User: The target is a rubredoxin-like domain-containing protein from Candidatus Lokiarchaeota, possibly just one domain of it: MELTSIGIFDPSKEEGGGWDILKRADKDDCCYQKLILKDNKLKGAILFGDNKAMSFVYKKMEQDVTRQELMEILELYLYKCSNCGAEYDETKMEVLFKDLPEEWKCPNCKHSKEGFNKN

The starting design is a 64-residue minibinder: SIKRKIMFKAAQILEKSSKYIAEQLEKSDSKTFKIEIDAEGGYKLTFDIKAKGKNSFLATVKLN

This is the structural model for those sequences.
């Protein structure tokens, strides 16, 4: 069983803007993916536990990709509070929605976790 | 499984150690860096890392 890292891994050392990082750390399935995008090009990856993401990265490294394609490959979603509409954007968060504690509440209106819907 | 949990932690180690890895690769004449560390359950992690550019590397991690 192997873990692979390819390409740019620390965009903070690169000059210029346009960097974007999407990360999925799934504790239950023990899968880890981090994808680094600059100006719609796939520039780097850290991959463990998902053959689809690995195949995608090998095919698309240094090529044009969209943020939406990366979200689909990583299975990252936007969740919305049914009470107030506040968003939990998994592309921006360190914790997958499913991995949040059951007592977690909407930071805006304190609505329950069960009241969030996948968008 | 325990093996998958160990490898999951190894991925986080790679992510958080990027500056250290870059420094070690820069010092290496062969532009490679290999290290073995102990993991839980009596397993060992082997990190085998090669430079691919200034801020770019290929890393393979094995669990034995």
């Amino acid at each position: 069983m192997e873990l692979t890292s390819i390409g740019i891994f620390d965009p903070s050392k690169e000059e210029g803007g346009g960097w974007d990082i999407l990360k999925r750390a799934d504790k239950d399935d023990c899968c880890y993916q981090k994808l680094i995008l600059k100006d719609n090009k796939l520039k780097g990856a850290i991959l463990f536990g998902d053959n689809k993401a690995m195949s995608f990265v090998y095919k698309k490294m240094e090529q044009d990709v969209t943020r939406q394609e990366l979200m689909e490959i990583l299975e990252l979603y936007l969740y919305k509070c049914s009470n107030c509409g506040a968003e939990y954007d998994e592309t921006k968060m360190e914790v997958l929605f499913k991995d949040l504690p059951e007592e977690w509440k909407c930071p805006n209106c304190k609505h329950s976790k069960e009241g969030f819907n996948k968008n | 499984s325990i093996k998958r949990k160990i490898m999951f932690k190894a991925a986080q180690i790679l992510e958080k150690s990027s500056k250290y890895i870059a420094e070690q690769l820069e010092k290496s004449d062969s532009k490679t860096f290999k290290i073995e560390i102990d993991a839980e359950g009596g397993y060992k992690l082997t990190f085998d890392i090669k430079a691919k550019g200034k801020n770019s590397f290929l890393a393979t991690v094995k669990l034995n």

How does it sit?

Model: The binder's first helix lies across the target's Met1, Leu3, Cys30 and Tyr32, reaching Lys23, Lys34 and Phe9. Its third strand pairs with the target's backbone between Leu3 and Gly7. All structures and binding effects here are model predictions, not experimental findings. Each trial mutates the reference, the best binder so far.

User: The first mutation is aspartate in place of Leu58, a strand residue that grazes target Thr4, Ser5 and Ile6. Where does it land relative to the reference?

Model: Above it in predicted binding, so it becomes the reference. Asp58 rests against target Ile6 and hydrogen-bonds to the backbone of Gly7, which may help secure the strand.

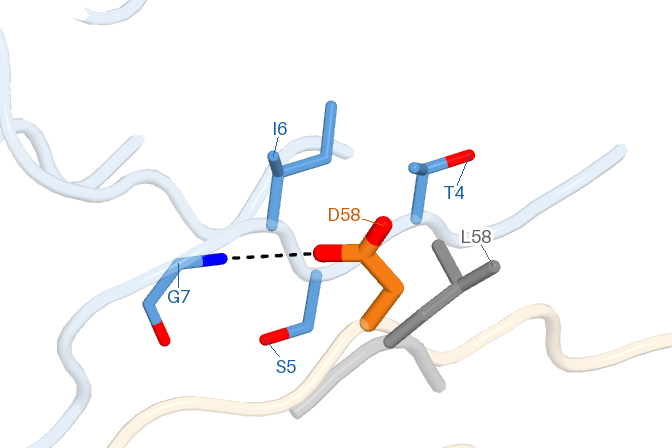
Aspartate in place of Leu58 near target Ile6 and Gly7, with the old side chain gray, the new orange and target residues blue. Only one of the repeated predictions is pictured each time, with dashes for its possible hydrogen bonds; some don't hold up in repeat predictions, and the text doesn't count them.

User: Does arginine in place of Lys5, which touches target Cys30, sacrifice binding strength when paired with leucine in place of Ala22, now without steady contact?

Model: Yes, predicted strength falls, and the reference stays. Arg5 only brushes Cys30 and Leu22 finds no steady partner. Neither mutation can be blamed individually.

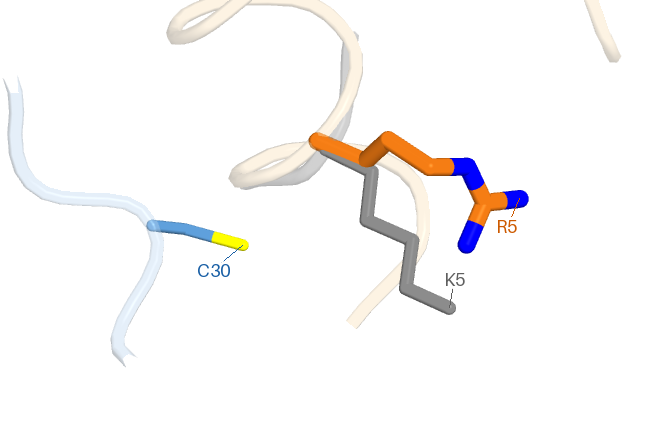
Arginine in place of Lys5, beside target Cys30.

User: Next come tyrosine in place of Phe8, which lies against target Ala25 to Lys27 and Cys30 to Tyr32, and phenylalanine in place of both Lys54 and Asn55. In that loop, Lys54 grazes target Glu14 and Asn55 hydrogen-bonds to it. Is association disrupted?

Model: Yes, it is predicted to weaken, so none is kept. Tyr8 retains the same neighbors, but the loop loses Glu14 and its new rings make little contact, a plausible cause.

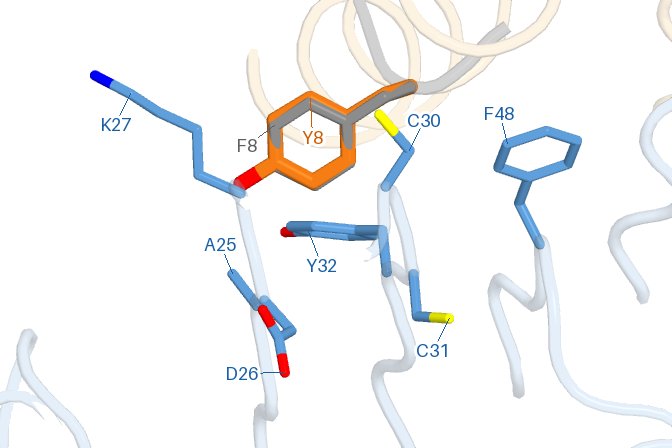
Tyrosine in place of Phe8, among target Ala25 to Lys27 and Cys30 to Tyr32.

User: Take methionine in place of Lys3, glutamate in place of Lys5 and asparagine in place of Gln12. The originals touch target Met1, Cys30 and Tyr32, respectively. Stronger or weaker?

Model: Weaker, by prediction, and discarded. No reliable bound arrangement emerges. Losing positive charge near the target's Asp26 and Asp29 might contribute, but there are no contacts to check.

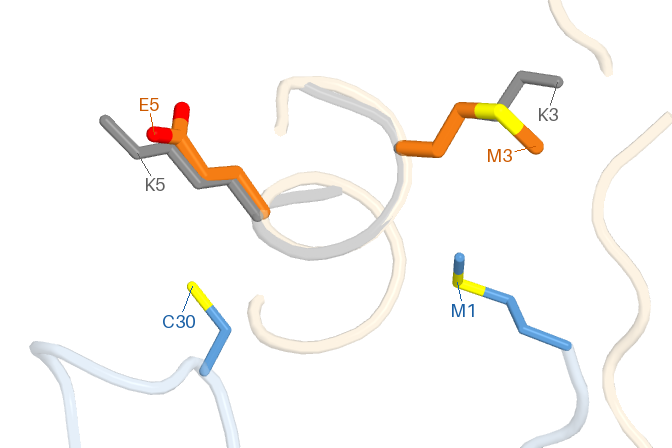
Methionine in place of Lys3 and glutamate in place of Lys5, with target Met1 and Cys30.

User: Tell me whether binding is better or worse with glutamine in place of Phe8, in its pocket by target Tyr32, and tyrosine in place of Asp58, which bonds to target Gly7.

Model: Neither; predicted binding is about equal, and the reference stands. Gln8 hydrogen-bonds to the target backbone at Asp26 and Cys31, while Tyr58 trades its bond for packing on Thr4 and Ile6. Gains may offset losses.

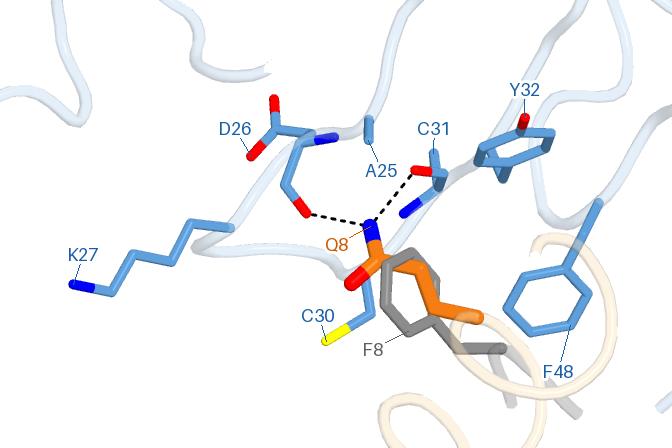
Glutamine in place of Phe8, near target Asp26, Cys30, Cys31 and Tyr32.

User: I'm thinking about tyrosine in place of Phe8 alone, in that same pocket. Worth it?

Model: Not for binding; no change is expected, so Phe8 stays. The ring exchanges target Ala25 for Phe48. The hydroxyl seems tolerated, which points to the loop mutations in the earlier combination.

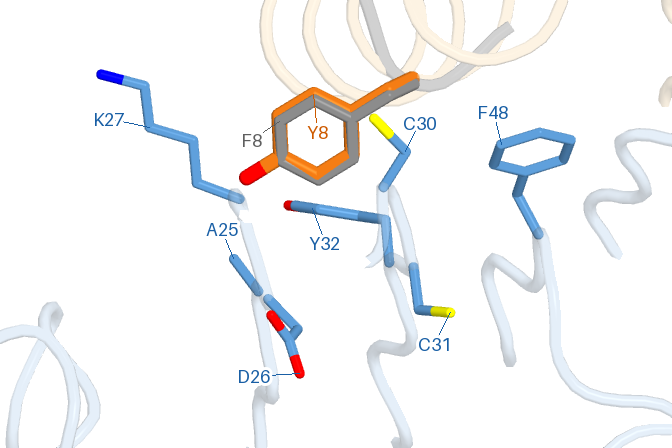
Tyrosine in place of Phe8, with target Ala25, Tyr32 and Phe48.

User: Now try aspartate in place of Glu15, leucine in place of Ala22 and valine in place of Phe57. Glu15 forms salt bridges with target Lys23 and Lys34 and a hydrogen bond with Tyr32. Ala22 lacks steady contact, while Phe57 touches target Phe9 and pairs with Gly7. Where does this land?

Model: Far above the reference in predicted binding, and all three carry forward. Asp15 keeps those polar links and also packs against Tyr32. Binder Ile21, Leu22 and Val57 gather around target Phe9, although Asp58 loses its hydrogen bond. Leu22 found no partner earlier, so the shorter side chains may let the helix settle closer, but no mutation earns the credit alone.

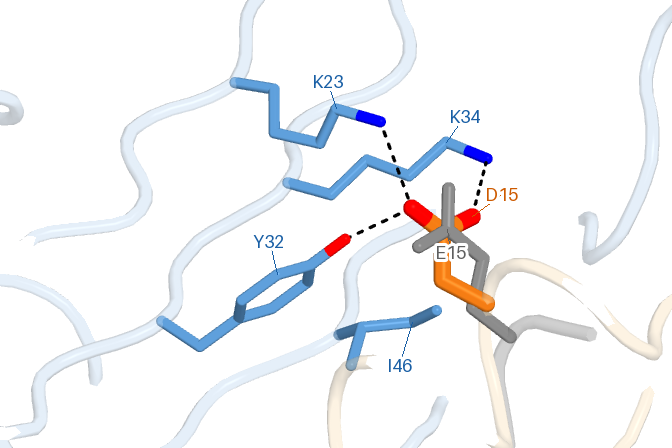
Aspartate in place of Glu15, with target Lys23, Tyr32, Lys34 and Ile46.

User: Is strength sacrificed by arginine in place of Lys3, which touches target Met1, plus valine in place of Asp15, the partner of those target lysines?

Model: Yes, the predicted loss is large, and both are dropped. Arg3 scarcely reaches Met1. Val15 still touches target Tyr32 and Ile46 but cannot form salt bridges or the hydrogen bond, probably the main cost.

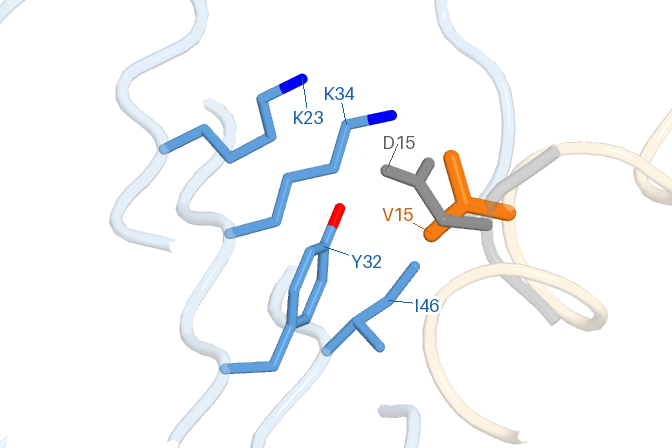
Valine in place of Asp15, with target Lys23, Tyr32, Lys34 and Ile46.

User: Consider glutamate in place of the salt-bridging Asp15, phenylalanine in place of Val57 beside target Phe9, and lysine in place of Asp58, which skims target Ser5 and Ile6. Do they disrupt association?

Model: Yes, severely in the prediction, with no dependable placement, so the reference holds. Glu15 and Phe57 were both accommodated before. They may fit poorly alongside Leu22, or Lys58 may be unfavorable.

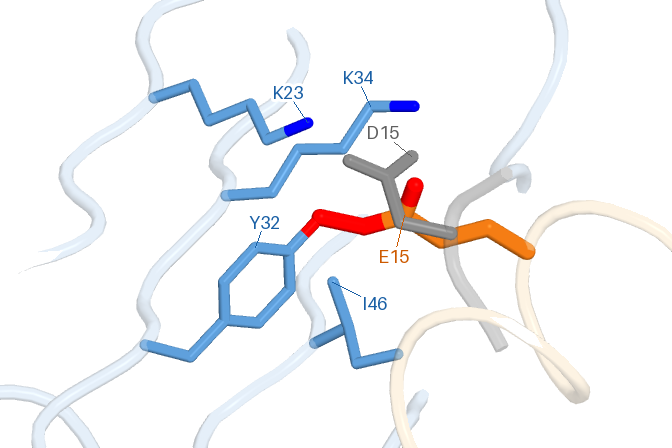
Glutamate in place of Asp15, with target Lys23, Tyr32 and Lys34.

User: Stronger or weaker with aspartate in place of the pocket residue Phe8, and glycine in place of Ala59, which pairs with the backbone of target Ser5?

Model: Much weaker, as modelled, and neither is retained. The binder has no convincing docked position. Since neutral glutamine seemed tolerable at position 8, burying a charge may be the trouble, and glycine could also loosen the strand.

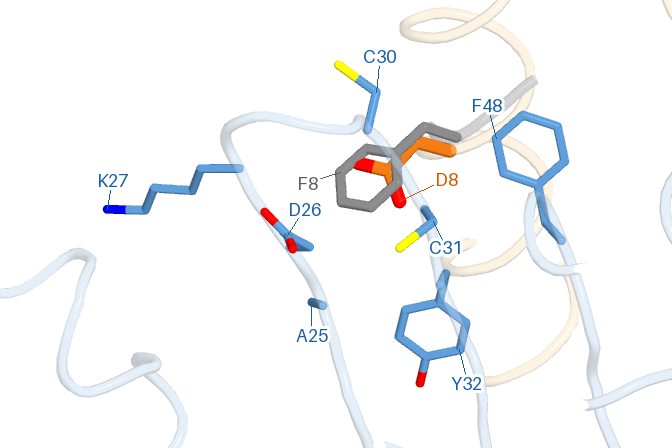
Aspartate in place of Phe8, with target Asp26, Cys30 and Tyr32.

User: Is binding better or worse with arginine in place of Lys5, against target Cys30, and alanine in place of Asp58, lightly touching target Ser5 and Ile6?

Model: Neither; it is computed to be about equal, so nothing changes. Arg5 grazes Cys30 and Ala58 grazes Ser5. With its hydrogen bond already gone, Asp58 apparently contributes little.

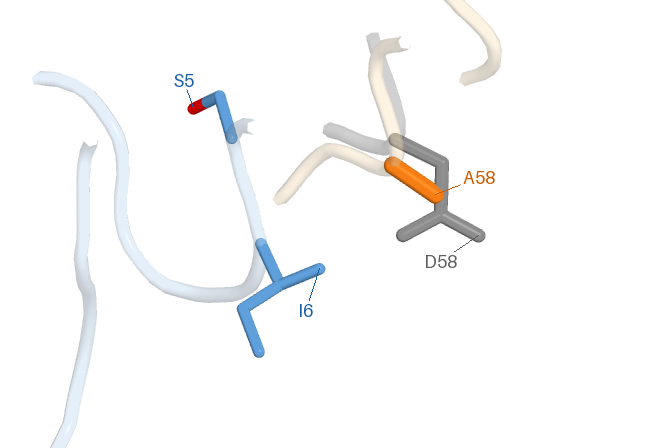
Alanine in place of Asp58, beside target Ser5 and Ile6.

User: What about arginine in place of Leu22, which sits on target Phe9? Worth it?

Model: Probably not; binding is predicted to fall, and Leu22 stays. Arg22 still touches Phe9, reaches target Lys13 and forms a salt bridge with Asp10, but binder Leu14 loses Phe9. An exposed salt bridge may not repay disturbing that hydrophobic cluster.

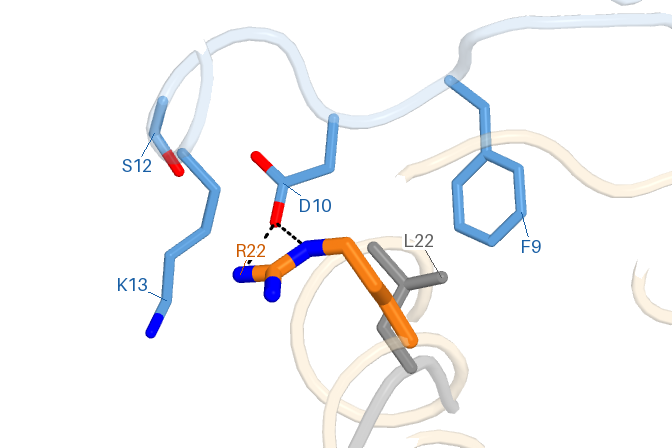
Arginine in place of Leu22, with target Phe9, Asp10 and Lys13.

User: Take glutamine in place of Ser18, which hydrogen-bonds to target Asp10, and phenylalanine in place of Val57. Both originals touch target Phe9. Where does that land?

Model: Below the reference in predicted binding, so it is set aside. Gln18 bonds to the target backbone at Phe9 and Asp10, and Phe57 keeps valine's contacts. However, binder Leu14 and Ile21 lose Phe9, and Leu14 loses target Leu3. The added bulk may displace the helix.

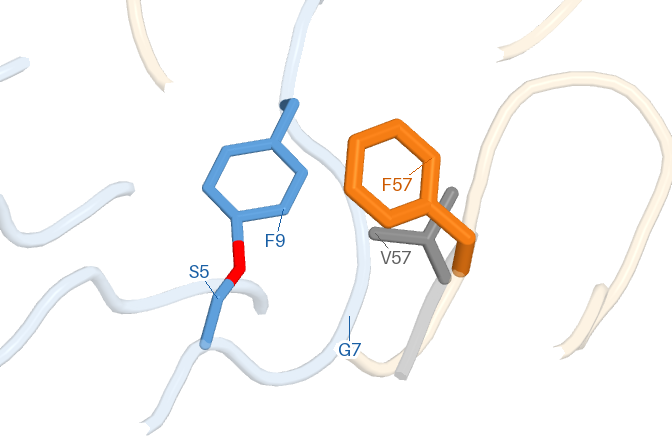
Phenylalanine in place of Val57, with target Ser5, Gly7 and Phe9.

User: Do aspartate in place of Arg4 and glutamine in place of Met7 sacrifice strength? Arg4 touches target Met1 and Cys30 and bonds to Asp29's backbone; Met7 touches target Met1 and Phe48.

Model: Yes, heavily by prediction, and the reference remains. Asp4 keeps only Cys30 and Gln7 only Phe48. Losing Met1 and the hydrogen bond probably unseats this end of the helix.

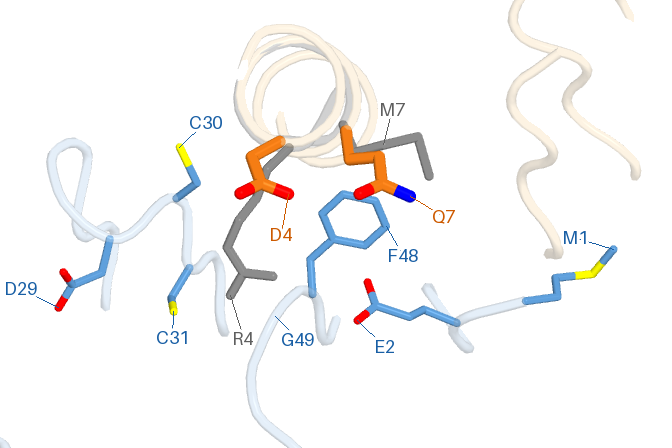
Aspartate in place of Arg4 and glutamine in place of Met7, with target Met1, Asp29, Cys30 and Phe48.

User: Is association disrupted by lysine in place of Ser18, beside target Phe9 and bonded to Asp10, together with leucine in place of Phe33, a first-strand residue without steady target contact?

Model: No, it is predicted to improve, making this the reference. Lys18 packs against Phe9 and Asp10, while binder Phe8 gains target Phe48 and Leu22 gains target Lys13. Yet Lys18 loses the hydrogen bond and approaches the like-charged target Lys34, Val57 loses its backbone pairing, and Leu33 stays off the interface. The contacts don't clearly explain the gain.

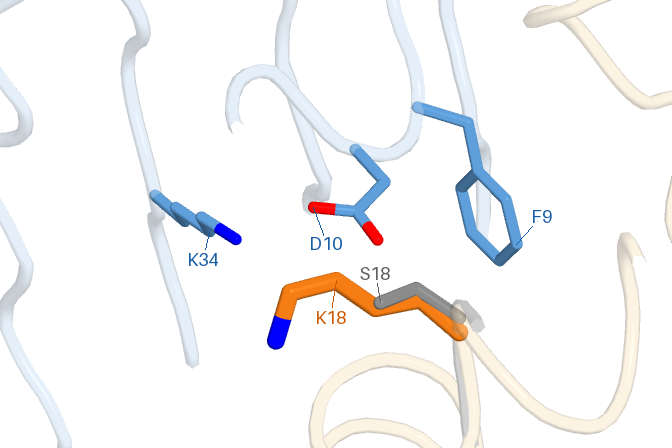
Lysine in place of Ser18, with target Phe9, Asp10 and Lys34.

User: Stronger or weaker with phenylalanine in place of Asn55, which hydrogen-bonds to target Glu14 and the backbone at Phe9 and Asp10?

Model: Weaker, the prediction says, so Asn55 stays. Phe55 makes backbone bonds to Phe9 and Asp10 and touches target Lys13, but cannot bond to Glu14. Both trials with this ring suggest the position prefers a polar side chain.

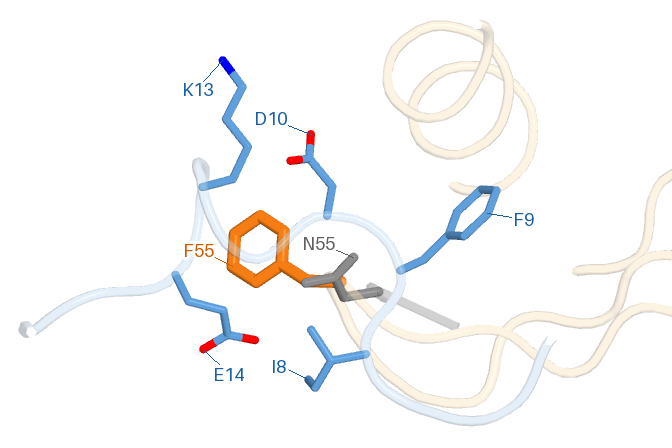
Phenylalanine in place of Asn55, with target Phe9, Asp10, Lys13 and Glu14.

User: Tell me whether arginine in place of Lys5, on target Cys30, is better or worse by itself.

Model: Neither; modelled binding looks about equal, and Lys5 remains. Arg5 again just skims Cys30, suggesting that either positive side chain serves.

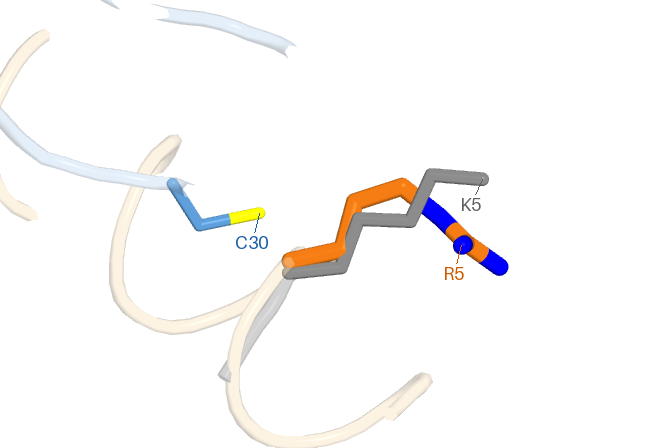
Arginine in place of Lys5, next to target Cys30.

User: Is glutamate in place of Ser56 worth it? The serine hydrogen-bonds to the backbone of target Gly7.

Model: Probably not; a large fall in binding is predicted, so Ser56 stays. Glu56 presses against target Gly7 and Ile8 without that bond, and binder Leu14 and Phe8 lose target Phe9 and Phe48, respectively. A small hydroxyl seems to fit where a longer acid cannot.

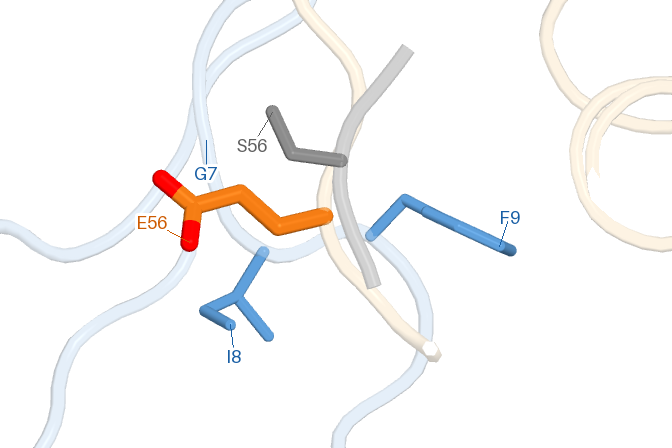
Glutamate in place of Ser56, with target Gly7, Ile8 and Phe9.

User: Where does the binder land with phenylalanine in place of Arg4 and glutamine in place of Leu14? Arg4 now touches target Met1, Cys30 and Phe48 and bonds to the backbone at Asp29 and Gly49. Leu14 touches target Leu3 and Phe9.

Model: Far below the reference in predicted binding, with no trustworthy complex, so both are dropped. Phenylalanine cannot supply arginine's hydrogen bonds, and glutamine puts a polar group on a hydrophobic patch. Either could be responsible.

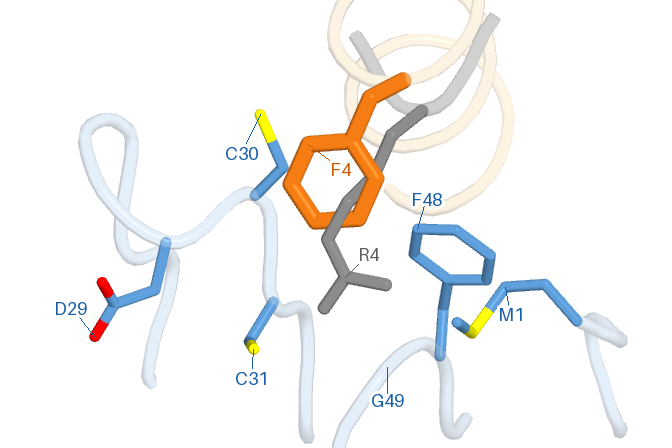
Phenylalanine in place of Arg4, laid onto the reference's pose, with target Met1, Asp29, Cys30, Phe48 and Gly49.

User: Which design is best overall?

Model: The one carrying Asp15, Lys18, Leu22, Leu33, Val57 and Asp58, with a confidently modelled interface and far better predicted binding than the start: SIKRKIMFKAAQILDKSKKYILEQLEKSDSKTLKIEIDAEGGYKLTFDIKAKGKNSVDATVKLN

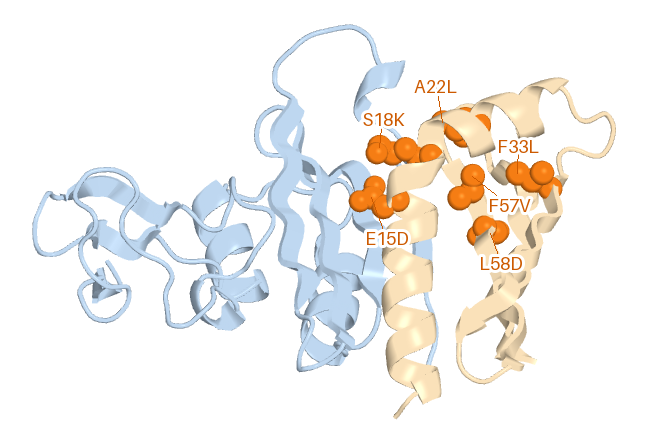
The final complex, with the target pale blue, the binder pale orange and side chains differing from the start as orange spheres.

User: What does this target want from a binder?

Model: The predictions favor an acid at binder position 15, aspartate in the best design, facing target Lys23, Lys34 and Tyr32. They favor hydrophobic Leu14, Ile21, Leu22 and compact Val57 around target Phe9. At the helix's other end, they favor Arg4 reaching the target backbone, Met7 on target Phe48 and an uncharged residue at position 8, where either phenylalanine or tyrosine fits. Small polar Asn55 and Ser56 hold the target's loop from Gly7 to Glu14. Positions 5 and 58 allow some variation.

The clearest things to avoid, each tested alone, are arginine at 22, phenylalanine at 55 and glutamate at 56. Combined mutations also caution against losing the acid at 15, replacing Arg4, making 7 or 14 polar, or putting an acid at 8 or glycine at 59, though their individual effects remain uncertain.